Reading mutations in a minibinder against YabA

The target is the replication initiation control protein YabA from Listeria monocytogenes serovar 1/2a: MDKKAIFDSVSNMEEQIGELYQQLGDLKTNLGEMLEENNRLNLENEHLRRRLSLTDEATPEPKAETEAEHGVMAPNRKEAMQQMIELGEGYDNLVQLYKEGFHVCNVHFGSPRGNDEDCLFCLSLLNKK

The starting binder has 67 residues: SMSALEALRYLADLWLEFASARSPAARRRAGRRFEGAMRDVRREHPEPSPDLERFMRVLARFYRGLQ

Computed backbone of the complex, before any changes:
């Protein structure tokens, strides 16, 4: 029963928690950079597709939609969903979409749910008001 | 051309933009984009997968209800 040893052990755990917090912060920064690069690559893919489409002119170009994608990021899905739910419009549509077997959470919006398994993120969103 | 999953997510984002639009002008613009995307996906997927077909049917019904 060494009071100093117990205090030192707790201090070491506190230091380890601090290091984990810093690692989490670094991971979030790296994720942000990857998302930015992903968006840049999507724009480059769109430009390349348009050029390929011009040399391979059997397929119509989605020009109006391409310009929207070039100049503006897709709307923040999380904020758009929250606005819809707060106003009471479209909540029933989201509930129905979930009942039809699709995700309504911001990460997987529009994707089918595997084997109609419940998604905790979707249910959390649908139960919030 | 888009895969079925890419089409689902594309349509979902455009419908959400329409449903969350803050002004009548923004809503009309988003609605035209959604209608165009629905036509394009139908053209690219004349025999859509069961998930894509069901998703498109549900979104079309929601769209009509919100116009």

The site on YabA combines a helical stretch, from Arg77 to Glu100, with loop residues Phe102 and Phe109 to Pro112. Binder helix 1 lies against target Arg77, Met84 and Phe109, while helix 3 meets target Asn93, Leu97 and Phe102. All structures and binding effects here are computed, and none is measured. Each variant mutates the reference, meaning the best binder so far, and its mutations carry forward only if it improves on that reference.

What does A12I do in helix 1?

Result: It is predicted to destabilize the complex severely. Binder Ala12 rests against target Phe109, whereas the isoleucine variant cannot be placed reliably. The space beside that ring probably suits a methyl group better than a branched side chain.

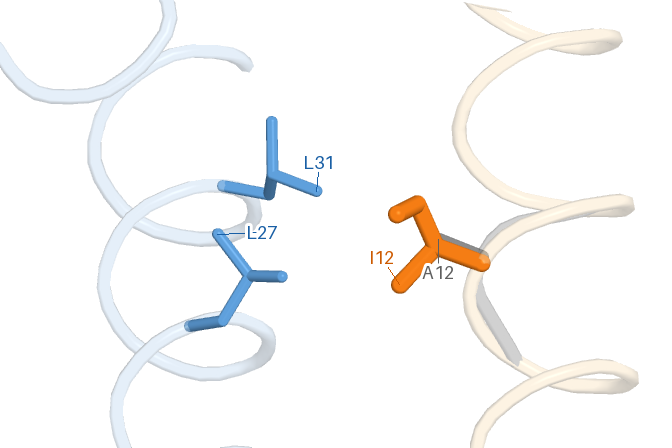
A12I is overlaid near target Leu27 and Leu31, with the old side chain gray, the new one orange and target residues blue. Dashes in these pictures mark polar contacts in a single prediction; some don't hold up in repeat predictions, and the text doesn't count them.

How do R33L, R54Y and R61S fare together?

Result: The variant is a much poorer predicted binder, with no dependable placement. Binder Arg54 hydrogen-bonds to the backbone of target Glu100 and lies against Phe102, while binder Arg33 and Arg61 make little contact. Losing Arg54 is a plausible cause, but is not tested alone.

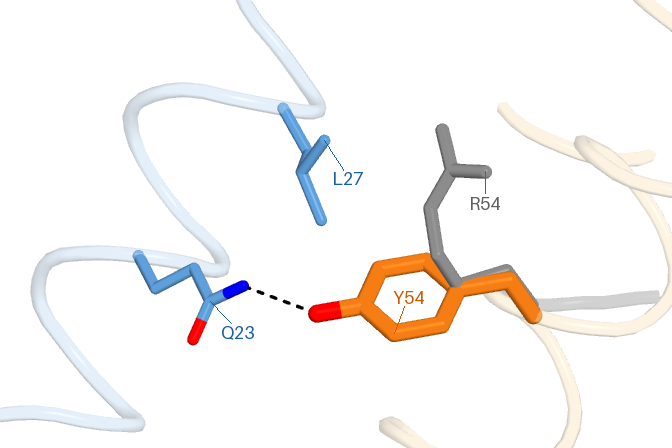
R54Y is overlaid near target Gln23 and Leu27.

What follows from Y10A, R33N and F55L?

Result: Strong destabilization is predicted, and the binding position is uncertain. Of the original residues, only Phe55 steadily touches the target, at Leu97, Phe102 and Gly110. That is not enough to assign the loss to any one mutation.

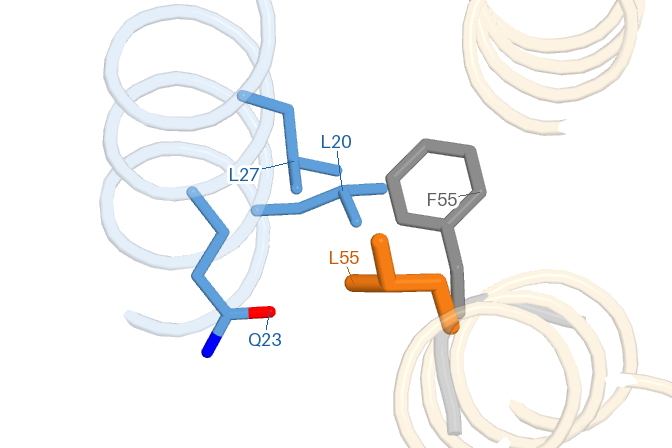
F55L is overlaid near target Leu20, Gln23 and Leu27.

How does a variant with Y10I, R27K and F62R compare?

Result: It is a poorer predicted binder, and its placement is unreliable. Binder Tyr10 and Arg27 hardly engage YabA, but Phe62 lies against target Asn93 and Gln96. Trading that ring for a flexible, charged chain may contribute.

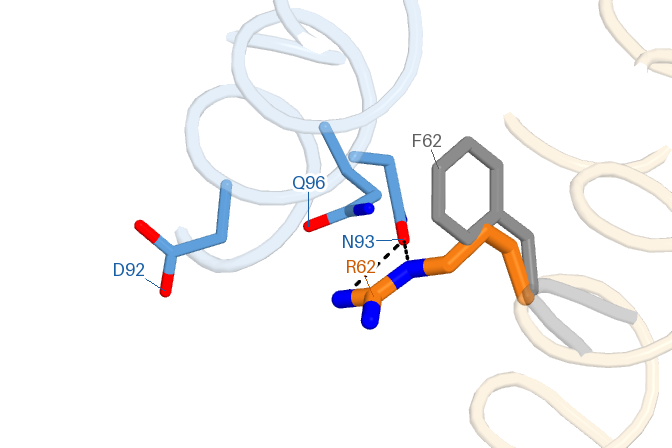
F62R is overlaid near target Asp92, Asn93 and Gln96.

What is the effect of L66M, near the end of helix 3?

Result: It is predicted to stabilize the complex slightly, and the variant becomes the reference. Either side chain only grazes target Asn93. The binder shifts its position, but the contacts do not explain the gain.

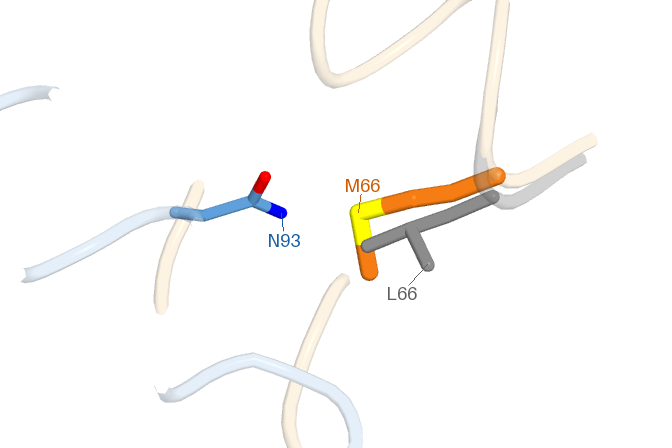
L66M is shown with target Asn93.

What happens with R9Q, G36R and V58A?

Result: This is a better predicted binder, so all three mutations carry forward. Binder Gln9 keeps the hydrogen bond to target Ser111, position 36 makes no lasting contact, and binder Ala58 only brushes target Leu97 and Glu100, where valine packed against Glu100. Removing a positive charge that starts out near target Arg77 might help, though no mutation is isolated.

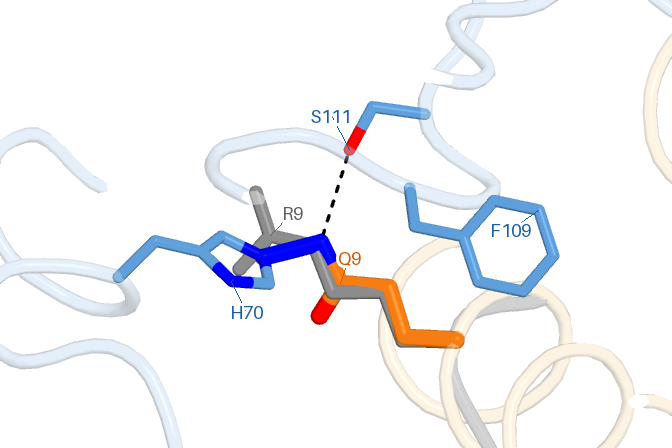
R9Q is overlaid near target His70, Phe109 and Ser111.

How does E17Y fare in helix 1?

Result: Predicted binding is essentially unchanged. Binder Glu17 has no steady partner, while tyrosine reaches target Met73, Asn76 and Ala80. Extra contact does not necessarily improve a design.

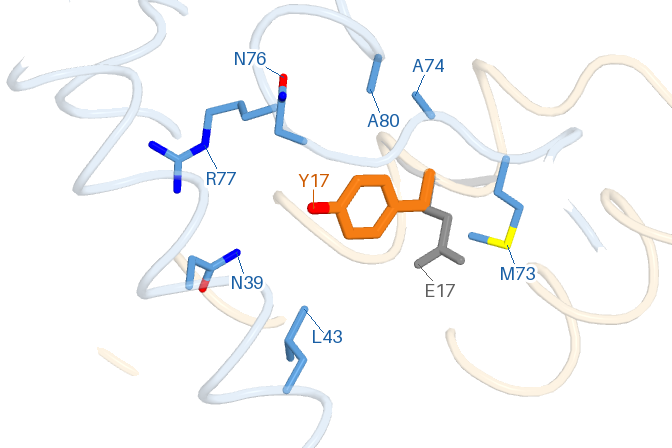
E17Y is overlaid near target Met73, Asn76 and Ala80.

What does the charge reversal R22E do?

Result: It leaves predicted stability about level. Arginine and glutamate in this binder loop both touch and hydrogen-bond to target Gln83. A neutral amide can donate or accept hydrogen bonds, which may explain the tolerance.

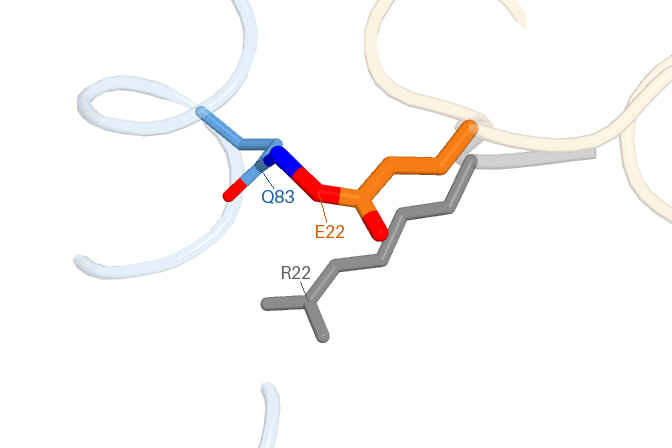
R22E is overlaid near target Gln83.

What comes of L5T, early in helix 1?

Result: The mutation is predicted to destabilize the complex. Binder Leu5 leans on target Ser111, a contact the shorter, polar threonine loses. Binder Leu8 and Gln9 also let go of target Pro112 and Ser111, suggesting that leucine helps seat this end of the helix.

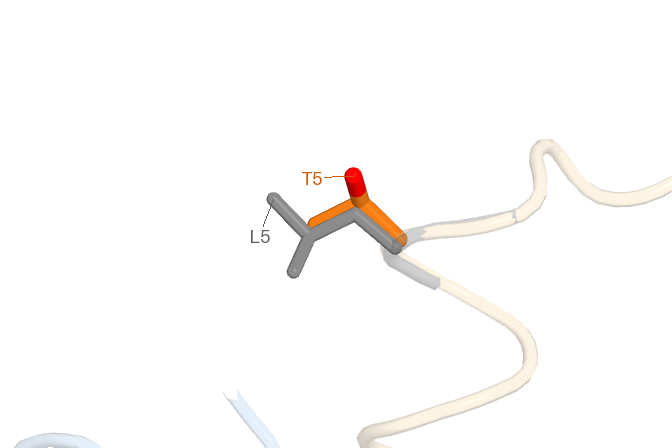
L5T is overlaid, with no target residue near enough to draw.

How does F62H compare with the reference?

Result: It gives a poorer predicted binder. Histidine keeps phenylalanine's packing against target Asn93, Gln96 and Leu97 and adds hydrogen bonds to Asn93 and Glu100, but helix 1 loses contacts with target Ser111 and Pro112. A nonpolar ring may fit better because burying polar groups costs them their bonds to water.

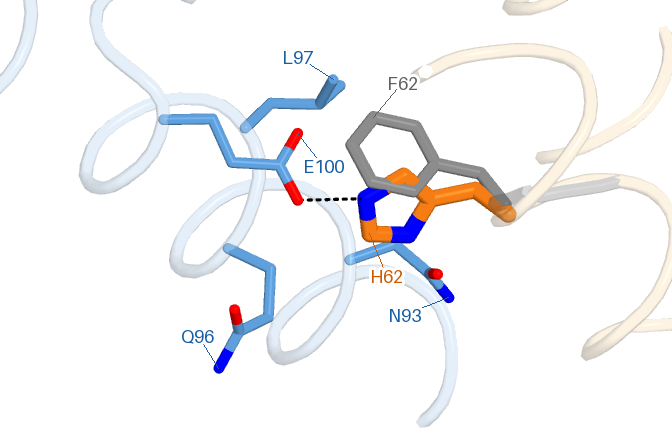
F62H is overlaid near target Asn93, Gln96, Leu97 and Glu100.

What do A12V, W15L and R27A do together?

Result: They are predicted to destabilize the complex greatly, leaving no trustworthy arrangement. In the reference, binder Ala12 and Trp15 share target Phe109, the tryptophan also covers target Met84 and Asn93, and binder Arg27 forms a salt bridge with target Glu89. Crowding, reduced packing and the missing charge could each matter.

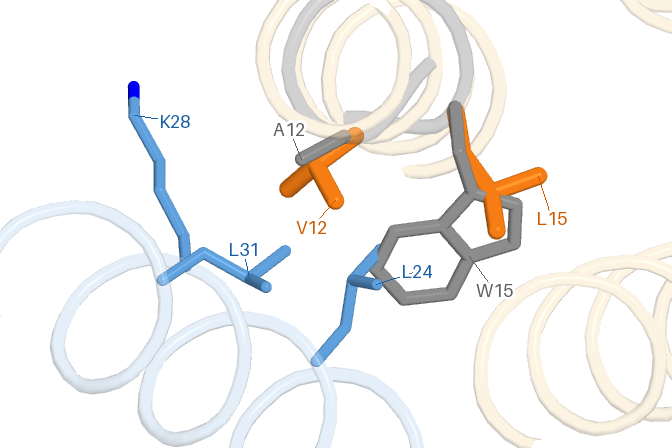
W15L and A12V are overlaid near target Leu24, Lys28 and Leu31.

What is the effect of Q9H?

Result: The variant is a comparable predicted binder, so Gln9 stays. Histidine preserves the hydrogen bond to target Ser111 and adds contact with Gly110. Arginine, glutamine and histidine can thus all supply that bond.

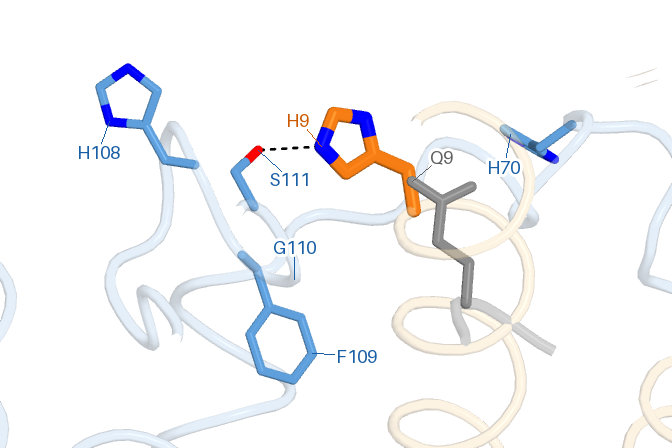
Q9H is shown with target Phe109, Gly110 and Ser111.

How does L8M fare?

Result: It is predicted to stabilize the complex and joins the reference. Both side chains sit against target Pro112, so the contacts offer no clear reason. Unbranched, flexible methionine may follow the proline ring more closely.

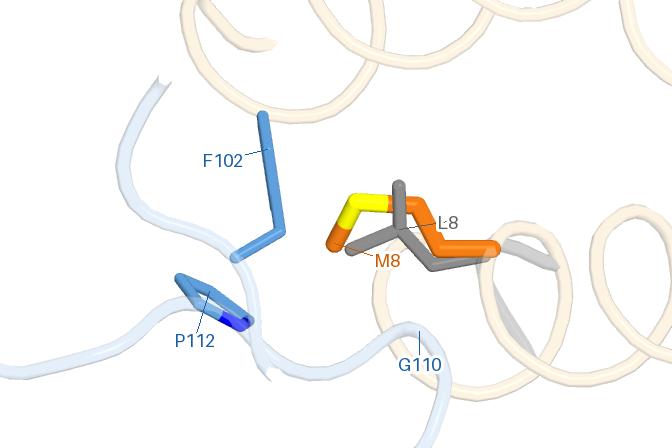
L8M is overlaid near target Phe102, Gly110 and Pro112.

What happens with S20I, at the end of helix 1?

Result: The variant is a poorer predicted binder. Binder Ser20 touches target Ala80 and has a backbone hydrogen bond with Gln83. Isoleucine adds target Met84 but loses that bond, and binder Arg22 leaves Gln83 too. Its bulk probably displaces the helix end.

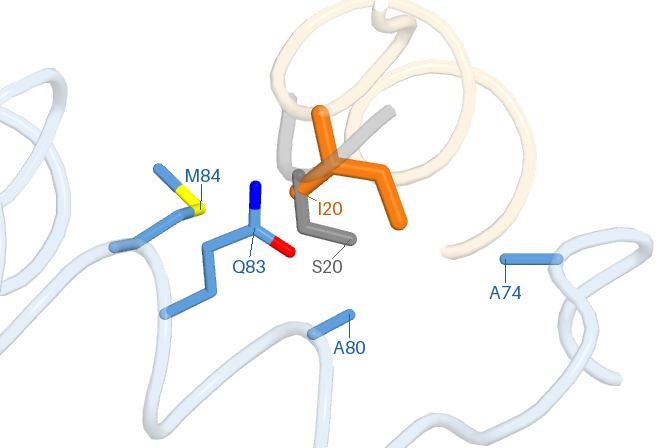
S20I is shown with target Ala80, Gln83 and Met84.

What happens with S20A at the same position?

Result: Predicted binding hardly moves, and serine is retained. Alanine packs against target Ala80, Gln83 and Met84 and keeps the backbone hydrogen bond. Small size seems to matter more here than the hydroxyl.

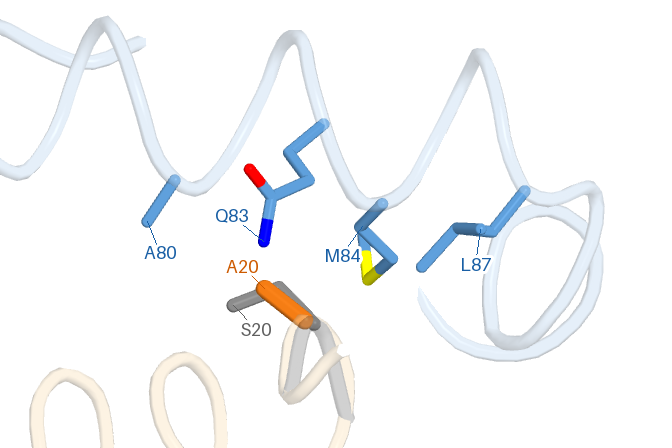
S20A is overlaid near target Ala80, Gln83 and Met84.

What does F55L do on its own?

Result: It is predicted to be roughly neutral. Leucine keeps target Phe102 while giving up Leu97 and Gly110, so the ring appears dispensable in this reference. The earlier loss with Y10A and R33N may reflect those mutations, the combination or the different background.

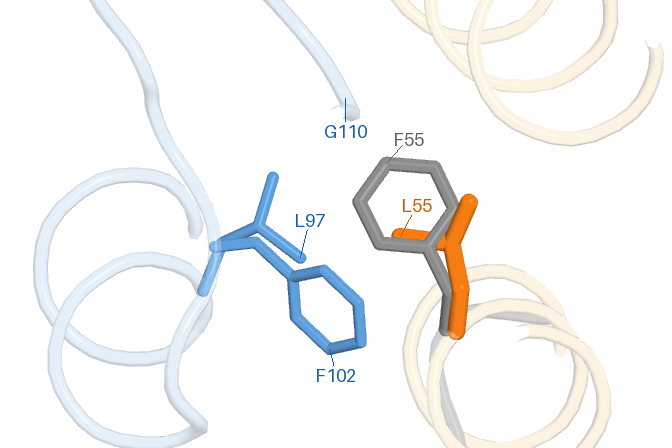
F55L is shown with target Leu97, Phe102 and Gly110.

How do S20A, A21S and F55L behave in combination?

Result: Predicted stability is about the same, and the reference stands. Binder Ala20 retains target Ala80 and Gln83, binder Ser21 loses only a faint contact with Gln83, and binder Leu55 again holds just target Phe102.

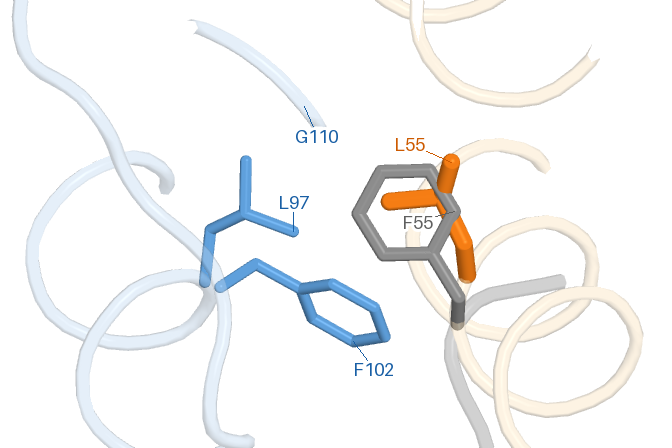
F55L in this combination is shown with target Leu97, Phe102 and Gly110.

What follows from W15F, F55L and F62R?

Result: This is a far poorer predicted binder. Binder Trp15 spans target Met84, Asn93, Leu94 and Phe109, whereas phenylalanine reaches only Met84. Binder Leu55 and Arg62 both lose target Leu97, and salt bridges to target Glu89 and Glu100 disappear. Since F55L alone is tolerated, suspicion falls on the other two mutations or their combination with it.

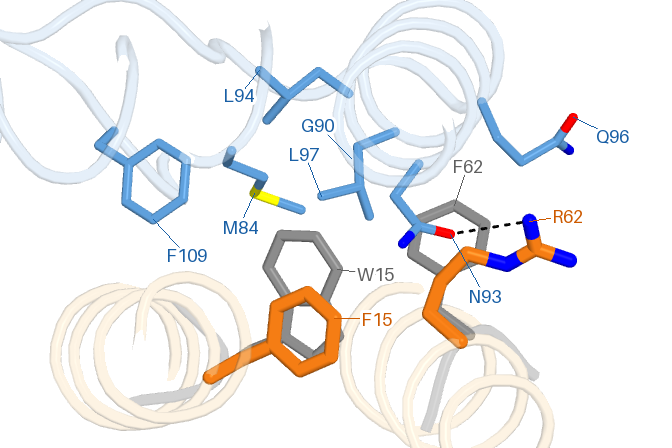
W15F and F62R are shown with target Met84, Asn93, Leu94, Leu97 and Phe109.

What do A12G, F62R and M66L do together?

Result: They are predicted to destabilize the complex. Binder Gly12 scarcely reaches target Phe109, and binder Arg62 loses target Leu97, while binder Leu66 keeps target Glu89 and adds Asn93. Thinner packing and glycine's low helix propensity may contribute, but the effects cannot be separated.

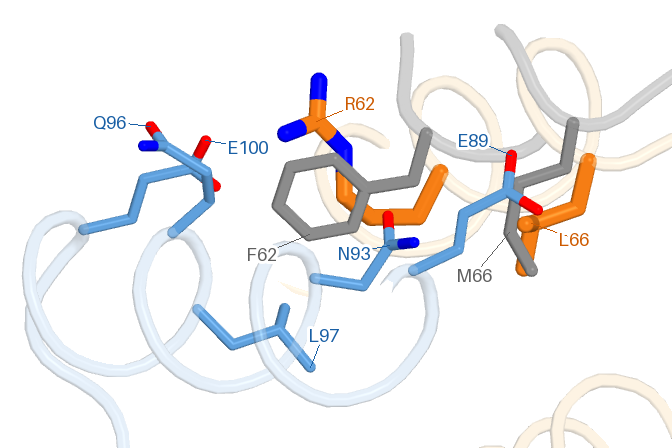
F62R and M66L are shown with target Glu89, Asn93, Gln96 and Leu97.

The best design overall carries L8M, R9Q, G36R, V58A and L66M. It is a far better predicted binder than the start, with moderate confidence in its modelled interface: SMSALEAMQYLADLWLEFASARSPAARRRAGRRFERAMRDVRREHPEPSPDLERFMRALARFYRGMQ

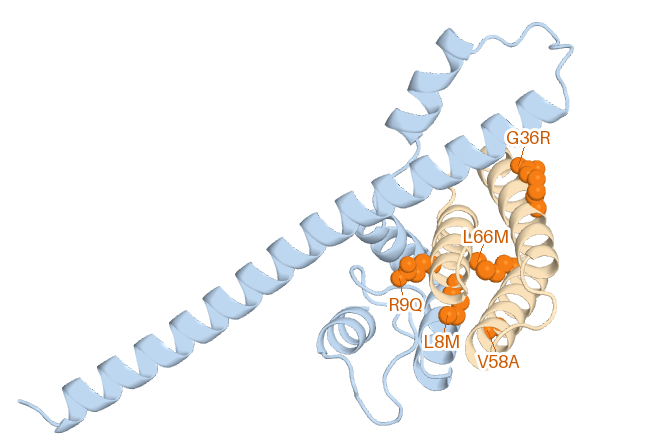
The whole complex shows YabA in pale blue and the binder in pale orange, with side chains that differ from the start as orange spheres.

Against YabA, the predictions favor nonpolar packing from two binder helices. On helix 1, Leu5 and Met8 suit target Ser111 and Pro112, and a small Ala12 suits target Phe109. Binder Trp15 and Leu16 cover target Met84 and Phe109, although Trp15 is changed only in combinations and Leu16 never. On helix 3, position 62 favors phenylalanine beside target Leu97, position 55 accepts phenylalanine or leucine against target Phe102, and methionine has a slight edge at 66.

Around this core, the predictions accommodate a hydrogen-bonding side chain at binder position 9, serine or alanine at 20, and either charge at 22. Binder Asp13, Arg27 and Arg61 form modelled salt bridges with target Arg77, Glu89 and Glu100, respectively, and binder Arg54 bonds to the Glu100 backbone, though none is tested alone. The predictions argue against branched bulk at 12 or 20, threonine at 5, polar replacements at 62 and, less certainly, a smaller side chain at 15.